Side-chain changes in an antibody Fv designed against a Thermoanaerobacter XRE regulator

The target is an XRE-family transcriptional regulator from Thermoanaerobacter, or possibly one domain of it. Its site spans several helical segments and a connecting loop, mixing charged and hydrophobic side chains.

The target sequence is: MDGFYSDLEAFGEELKNIRKSLGLSQSDVTEQVFISRDTLRKFENGKVIPKQETLDLLSHLYECKSIASSSHSQTRGTVPFI

The starting Fv is: VH: EVQLQQSGPELVQPGASVKISCKTSGYNFTDFVMHWVKQSHGKSLEWIGGISSLLDKTSYKQSFKDKATLTVDKSSSTAYMELNSLTSEDSAVYYCATRGFAYWGQGTLVTVSA VL: DILLTQSPAILSVSPGERVSFSCRASQSVGDDLHWFQQRINGSPRLLIEYATTLVSGIPSRFSGSGSGTDFTLTINSVESEDIADYYCQQWFNSTATFGSGTKLEIK

Predicted complex (target, then binder):
């Protein structure tokens, strides 16, 4: 039980850190992924597991933003979970 | 600065289709979802749907899935909404809005004549 | 779907009075609750975002409060230009919903 929740909290924290590293607010994300800011907060706090479709959209968004902020090496723009 | 300019009023026959445009300027078109909102005379606002040009993803309110089709033309920074099979219940003002509903177009009156 | 219930349907006040608009959500929306003004023949105008944040360019007589299910828009001292319809709006669970609105009349 506790191990599962720790993994979920770690995943949520990783999502949050990726977003912040790209300079994106929660609103910047929710305006592109069709989820509320409260829902994104729950994902990032490890309270709710995102559906695969939502994870794919988040990955797509973060990849797009990473490419826009870095036009050089793949290693600089790589999003860890995609 | 940010401007959303909608196409002009439409007077159409029942059963026809109409395509409303929303031309944008003053921001990067792919930064924000474009939303569409219906307002029937004397009634509240109804969200129709939104389109992300960045992700090529569209979301619709269920009641509008068979009524409205949202598209974009990134090269002209223009969003479109097509309404099909028009009835008198579709007579309304239609708005485009973006950046979390912070910026709105001027509205497009659609009148479906009986 | 989340239902937003606005009350009352009509507020009638004199210039300079304090007025409050109520919006109740059928389930918690956190702070994803926003307020709009619509003057006759005008487009909606965002006043308050995320329950309490006054939008740039909106007069300071407007304020918002609340979280979860109960939200309030307040005009501290009503001016004649505030004659309008006022709507709350939420965007929880990927669909946007507007309340039925409250009409403000000035006596």

Binder residues carry HC or LC for the heavy or light chain, and unprefixed residues belong to the target. Numbering runs sequentially along each chain. All structures and binding changes are computational predictions, not observations. Each variant is made from, and compared with, the best design so far, called the template.

The first variant changes HC Thr30 to Ile and HC Ile51 to Asn, residues that graze Gln32 and Phe34, respectively. The predicted interaction is essentially unaffected, and the template stands. Both replacements remain marginal to the interface, which may explain the tolerance.

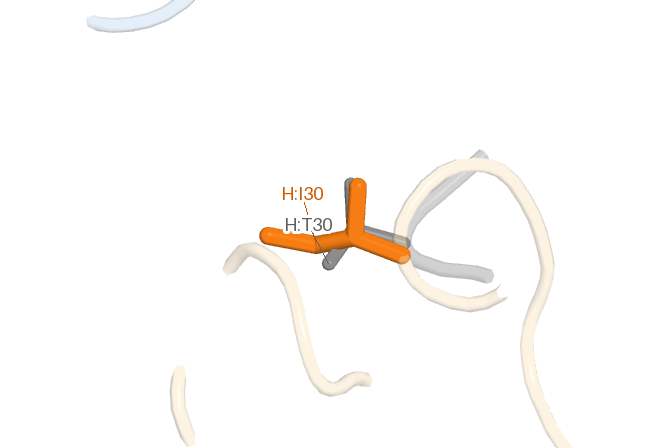
HC Thr30 to Ile, with the old side chain gray and the new orange; target residues, blue in other close-ups, are too distant to appear. Throughout, dashed lines are the polar contacts of just the one model drawn; the discussion ignores those that don't recur across predictions.

LC Asp32, lightly touching Arg37, becomes His. This pushes predicted binding downward. No reliable pose emerges, so the cause is uncertain, although removing negative charge beside an arginine is plausibly costly.

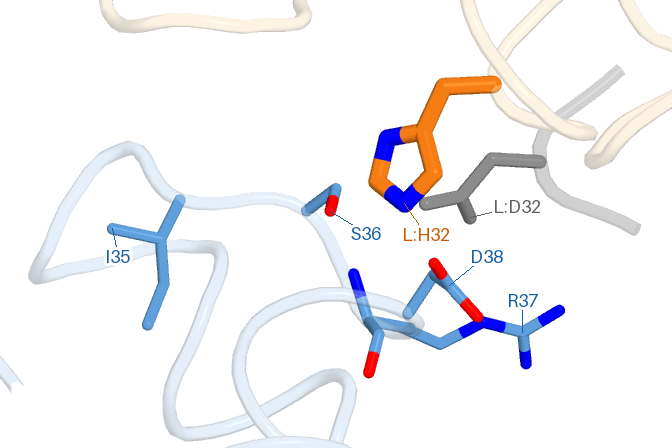
LC Asp32 to His, with Ile35, Ser36, Arg37 and Asp38.

HC Phe32 to Ile is paired with HC Gly50 to Arg. The phenylalanine brushes Glu31 and Gln32, and the glycine Phe34. Binding is predicted to be about unchanged relative to the template, which is kept. The isoleucine makes no lasting contact, while the arginine lies against Phe34 and hydrogen-bonds to the Gln32 backbone. The pose shifts, with Phe34 exchanging HC Lys57 and HC Ser59 for HC His35 and HC Trp47, so gains may offset losses.

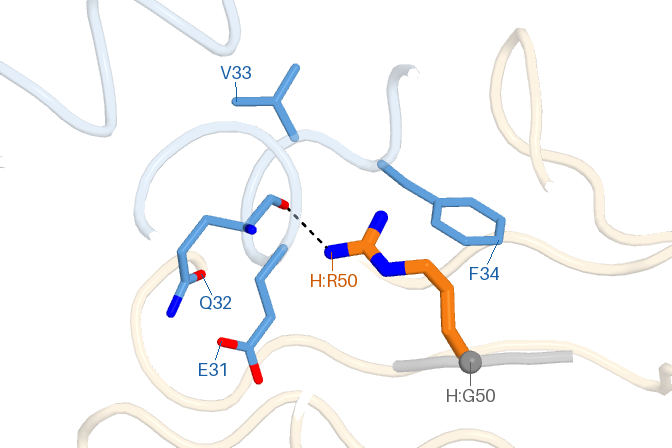
HC Gly50 to Arg, with Glu31, Gln32, Val33 and Phe34.

HC Ile51 and HC Ser52 both change to Phe. The isoleucine scarcely reaches Phe34, whereas the serine rests against it and hydrogen-bonds to Gln32. The pair is computed to be strongly unfavorable. No dependable pose results; a lost hydroxyl and crowding are possible causes, but neither change can be singled out.

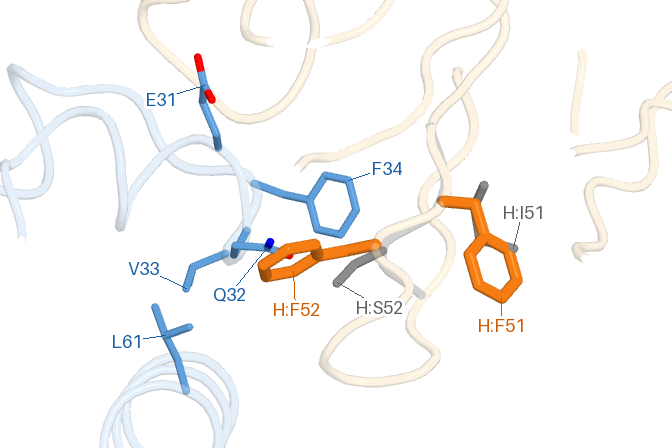
HC Ile51 to Phe and HC Ser52 to Phe, laid onto the template pose, with Gln32, Phe34 and Leu61.

HC Gly100, whose backbone hydrogen-bonds to Glu31, becomes Leu. According to the model, this likely enhances binding, and the variant becomes the template. Leucine keeps the bond and adds packing against Glu31, probably filling space that glycine leaves empty.

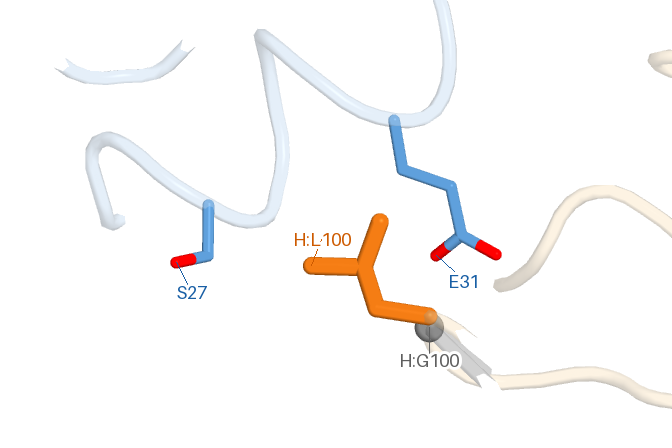
HC Gly100 to Leu, with Ser27 and Glu31.

HC Ser52 to Asn accompanies LC Asp31 to Leu. The serine hydrogen-bonds to Gln32, and the aspartate forms a salt bridge with Arg37. The modelled interaction suffers. Asparagine bonds to both the side chain and backbone of Gln32, and the leucine backbone to Asp38, but the salt bridge disappears. That loss may outweigh the additions, though the changes are not separated.

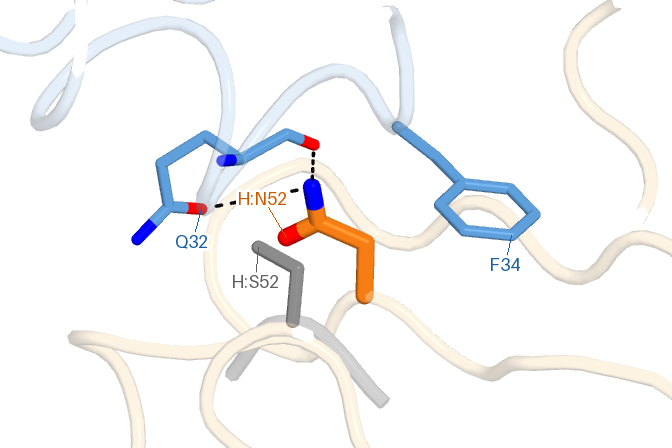
HC Ser52 to Asn, with Gln32 and Phe34.

HC Arg99, which bonds to Glu31 through its backbone, changes to Lys. Predicted binding moves upward, and the change is carried forward. The bond persists, and neighboring HC Leu100 now also meets Ser27. The benefit seems indirect, perhaps because the slimmer side chain lets the loop settle.

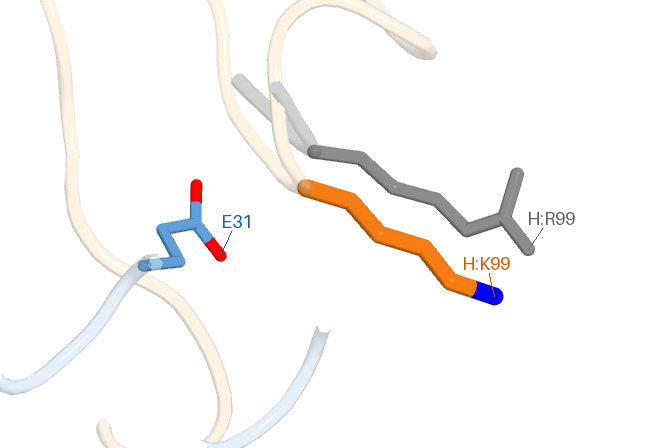
HC Arg99 to Lys, with Glu31.

LC Ser94, resting against Phe34, becomes Asn. The prediction is about level with the template, so serine stays. Asparagine preserves the contact, suggesting that either small polar residue serves. A salt bridge appearing between HC Lys57 and Glu53 brings no evident advantage.

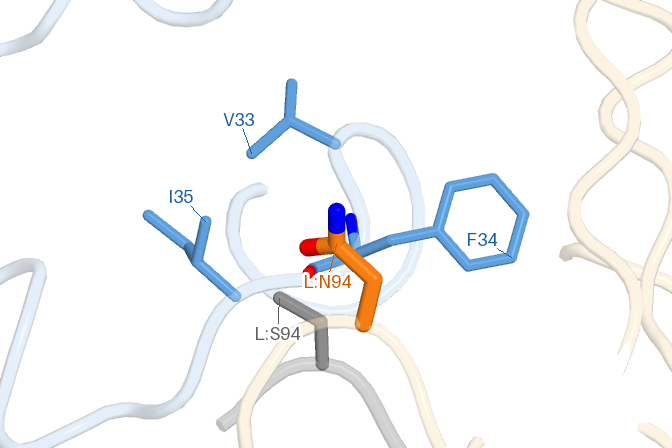
LC Ser94 to Asn, with Val33, Phe34 and Ile35.

HC Gly50, just within reach of Phe34, changes to Tyr. The computed effect is highly unfavorable. Tyrosine packs against Phe34, but HC Val33 loses its packing with Glu31 and Phe34, and HC Asp31 its salt bridge with Lys65. A rigid ring may be harder to accommodate here than the flexible arginine tried earlier.

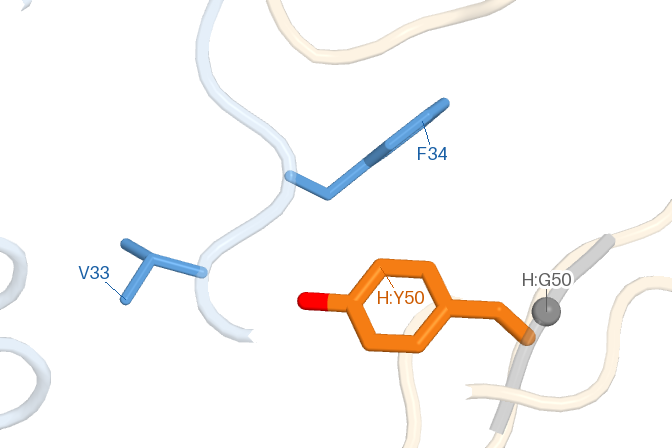
HC Gly50 to Tyr, with Val33 and Phe34.

HC Leu55 to Ala is combined with LC Tyr50 to Trp. The leucine nestles against Gln32, His60 and Leu61; the tyrosine hydrogen-bonds to Ser27 and lies along Arg37. The model indicates that binding likely diminishes sharply. Alanine only skims the target, while tryptophan keeps the Arg37 contact without the Ser27 bond. Lost hydrophobic packing and lost hydrogen bonding could both contribute.

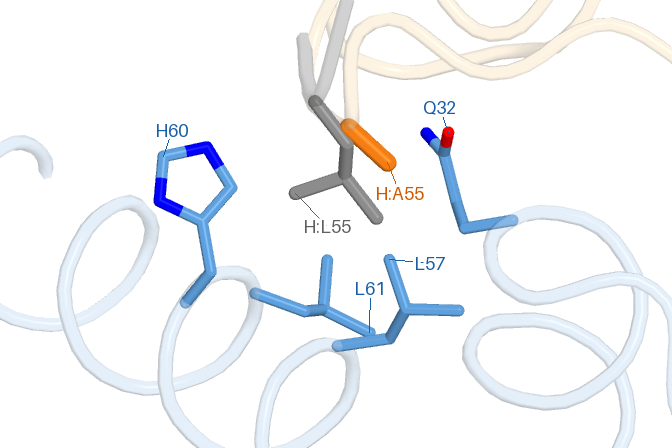
HC Leu55 to Ala, with Gln32, Leu57, His60 and Leu61.

LC Gly30 to Ala comes with LC Phe92 to Gly. In the template, the glycine has no stable contact and the phenylalanine only grazes Ser36. The predicted interaction benefits, and both changes enter the template. LC Ala30 packs against Asp38, LC Gly92 lightly touches Phe34 through Ser36, and LC Asp32 gains packing with Arg37 and bonds to the Arg37 and Asp38 backbones. Removing the ring may let the light chain fit more closely, but the credit cannot be divided.

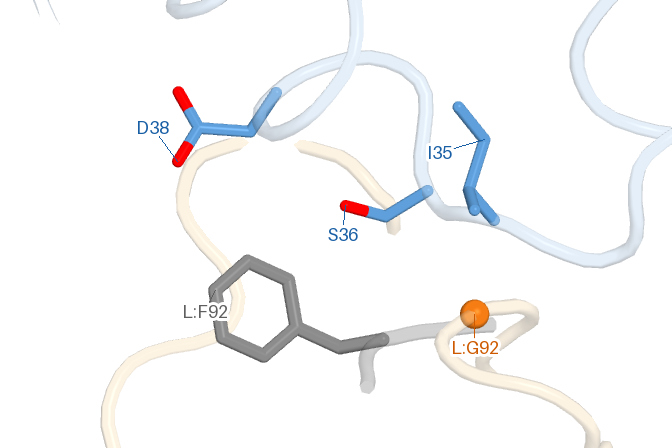
LC Phe92 to Gly, with Ile35, Ser36 and Asp38.

HC Gly50, still at the edge of Phe34, becomes Glu. This drives predicted binding steeply downward. Without a trustworthy pose the reason is speculative, but a carboxylate may be poorly solvated beside the ring, whereas the longer arginine finds a backbone partner.

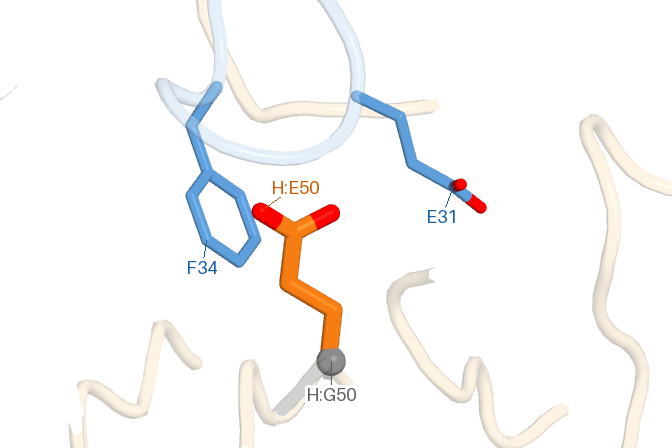
HC Gly50 to Glu, laid onto the template pose, with Glu31 and Phe34.

HC Asp31, which pairs with Lys65 and bonds through its backbone to Gln32, changes to Gly. Predicted binding is greatly weakened relative to the template. The backbone bond survives, but the salt bridge goes, as do the bonds from HC His35 and HC Lys99 to Glu31. The aspartate probably both supplies charge and steadies the surrounding interface.

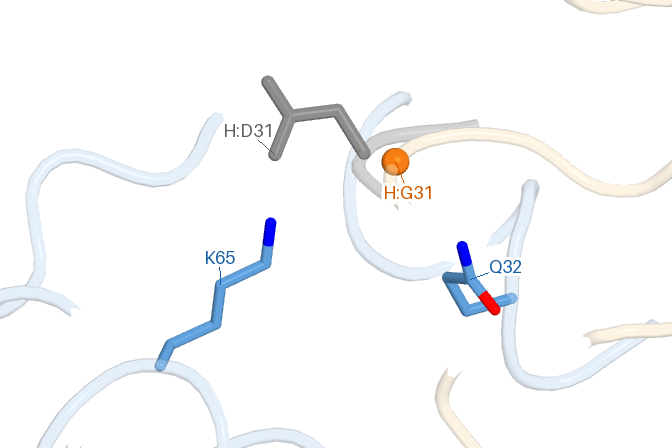
HC Asp31 to Gly, with Gln32 and Lys65.

LC Tyr50, bonded to Ser27 and lying along Arg37, becomes Gln. The change has no clear computed effect, and tyrosine is retained. Glutamine reproduces both contacts and also hydrogen-bonds to Arg37, so an aromatic ring appears dispensable. Elsewhere, the light chain gains bonds to Phe34 and Ser36 but loses those to the Arg37 and Asp38 backbones.

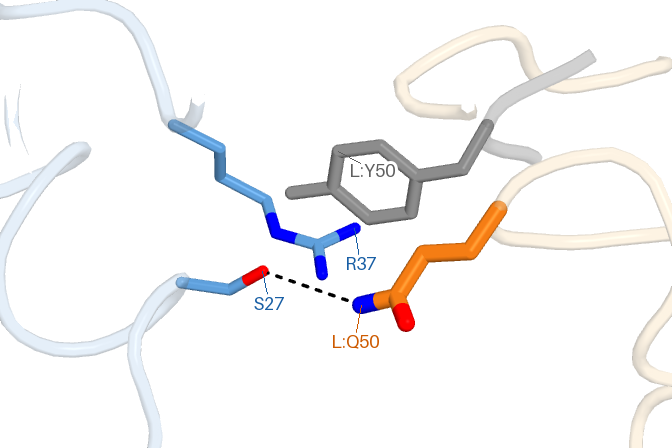
LC Tyr50 to Gln, with Ser27 and Arg37.

LC Trp91 changes to Asn. The tryptophan packs against Glu31 and Phe34 and hydrogen-bonds to the Thr30 and Ile35 backbones. By the model's account, binding likely falls a long way. Asparagine merely brushes Ser36, and heavy-chain bonds to Glu31 and Lys65 also vanish, suggesting that the large indole helps seat both chains.

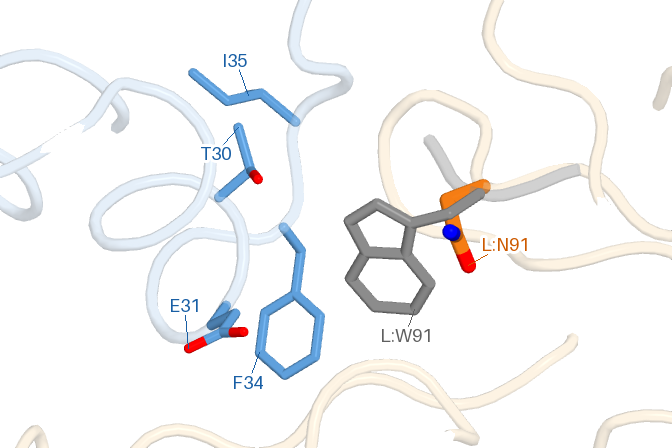
LC Trp91 to Asn, with Thr30, Glu31, Phe34 and Ile35.

HC Leu100, packed against Ser27 and Glu31 with a backbone bond to the latter, becomes Lys. The predicted interaction suffers. Lysine keeps these contacts and adds a salt bridge with Asp28, but HC His35 loses its bond to Glu31, and LC Trp91 its bond to the Thr30 backbone. The new ion pair may not repay those losses and the cost of desolvating a charge.

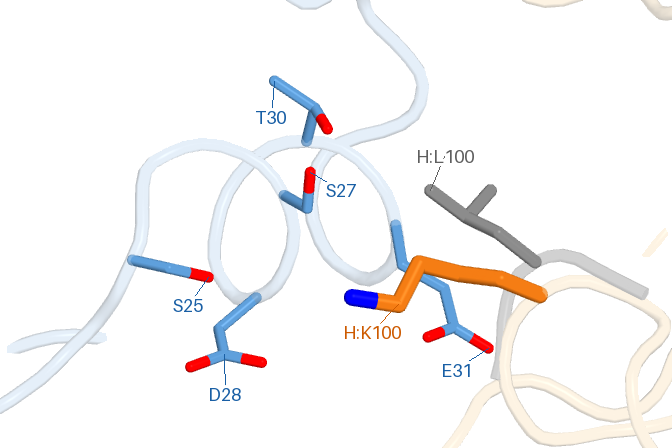
HC Leu100 to Lys, with Ser27, Asp28, Thr30 and Glu31.

HC Ile51 to Leu is paired with LC Asn93 to Ser. The isoleucine grazes Phe34, and the asparagine skirts Phe34, Ile35, Ser36 and Thr39. Together the changes push predicted binding far downward. Leucine remains marginal and serine holds no contact, while links from HC Val33 to Glu31, LC Asp31 to Arg41 and LC Asp32 to the Arg37 backbone break. The slight contacts at the changed positions do not explain so large an effect.

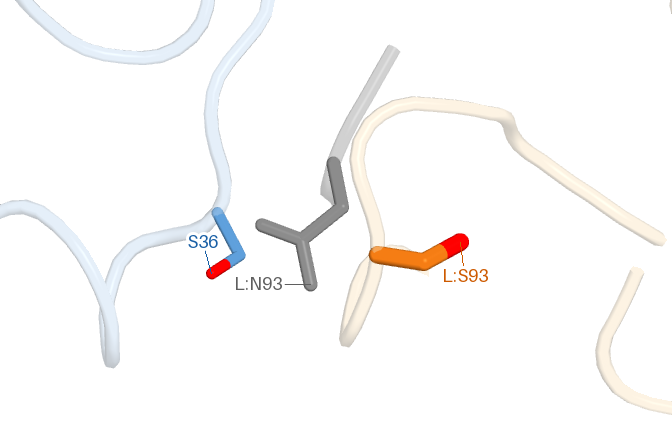
LC Asn93 to Ser, with the template laid onto the variant's pose beside Ser36.

HC Phe32 to Tyr accompanies LC Asn93 to Asp. The phenylalanine lightly touches Asp28, Glu31 and Gln32, and the asparagine Phe34 through Ser36 and Thr39. Predicted binding is about unchanged relative to the template, and neither change is adopted. Tyrosine stays peripheral, while aspartate hydrogen-bonds to Ser36 and Thr39. Desolvation, and the loss of the bond between LC Trp91 and the Thr30 backbone, may cancel that gain.

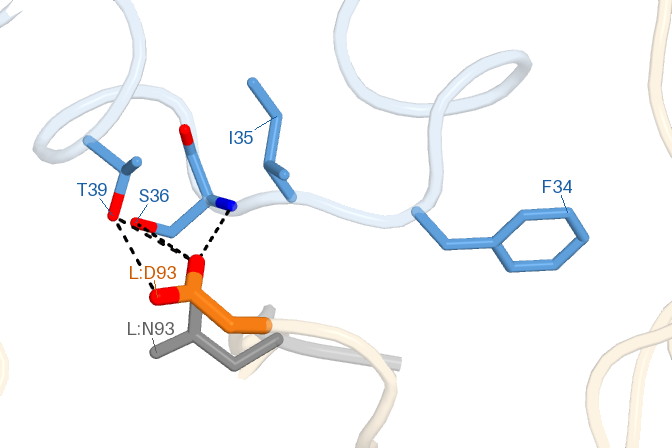
LC Asn93 to Asp, with Phe34, Ile35, Ser36 and Thr39.

The best design overall carries HC Arg99 to Lys, HC Gly100 to Leu, LC Gly30 to Ala and LC Phe92 to Gly. It is predicted to bind far better than the starting Fv, and its interface is modelled with confidence.

Its sequence is: VH: EVQLQQSGPELVQPGASVKISCKTSGYNFTDFVMHWVKQSHGKSLEWIGGISSLLDKTSYKQSFKDKATLTVDKSSSTAYMELNSLTSEDSAVYYCATKLFAYWGQGTLVTVSA VL: DILLTQSPAILSVSPGERVSFSCRASQSVADDLHWFQQRINGSPRLLIEYATTLVSGIPSRFSGSGSGTDFTLTINSVESEDIADYYCQQWGNSTATFGSGTKLEIK

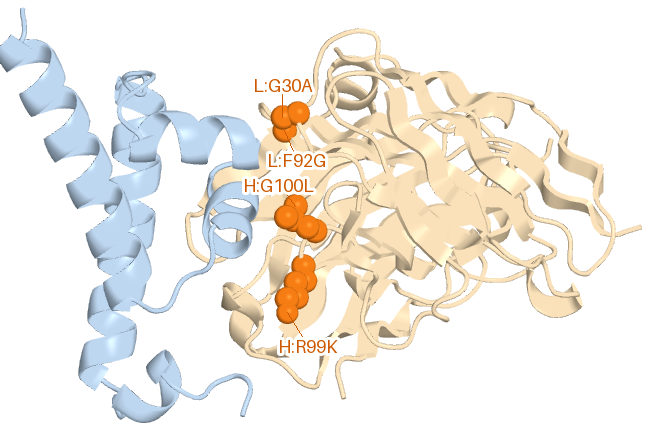
The final complex, with the target pale blue, the binder pale orange and the side chains that differ from the start as orange spheres.

The predictions favor a binder that surrounds Glu31, Gln32 and Phe34 with close packing and hydrogen bonds. The packing comes from a large aromatic at LC Trp91 and aliphatic side chains at HC Val33, HC Leu100 and probably HC Leu55. HC His35 and the small HC Ser52 supply polar partners, and lysine is preferred to arginine at HC position 99. On the flanks, acidic residues suit the target's basic ones, with HC Asp31 facing Lys65, LC Asp31 facing Arg37 and Arg41, and LC Asp32 beside Arg37. LC position 50 accepts tyrosine or glutamine, both of which reach Ser27, and the small LC Ala30 and LC Gly92 are favored as a pair.

The predictions argue against removing those acids, shrinking LC Trp91, or placing tyrosine or glutamate at HC position 50, paired phenylalanines at HC positions 51 and 52, or lysine at HC position 100. Even the mild combination of HC Leu51 and LC Ser93 is strongly disfavored. New contacts appear to help chiefly when the existing network stays intact.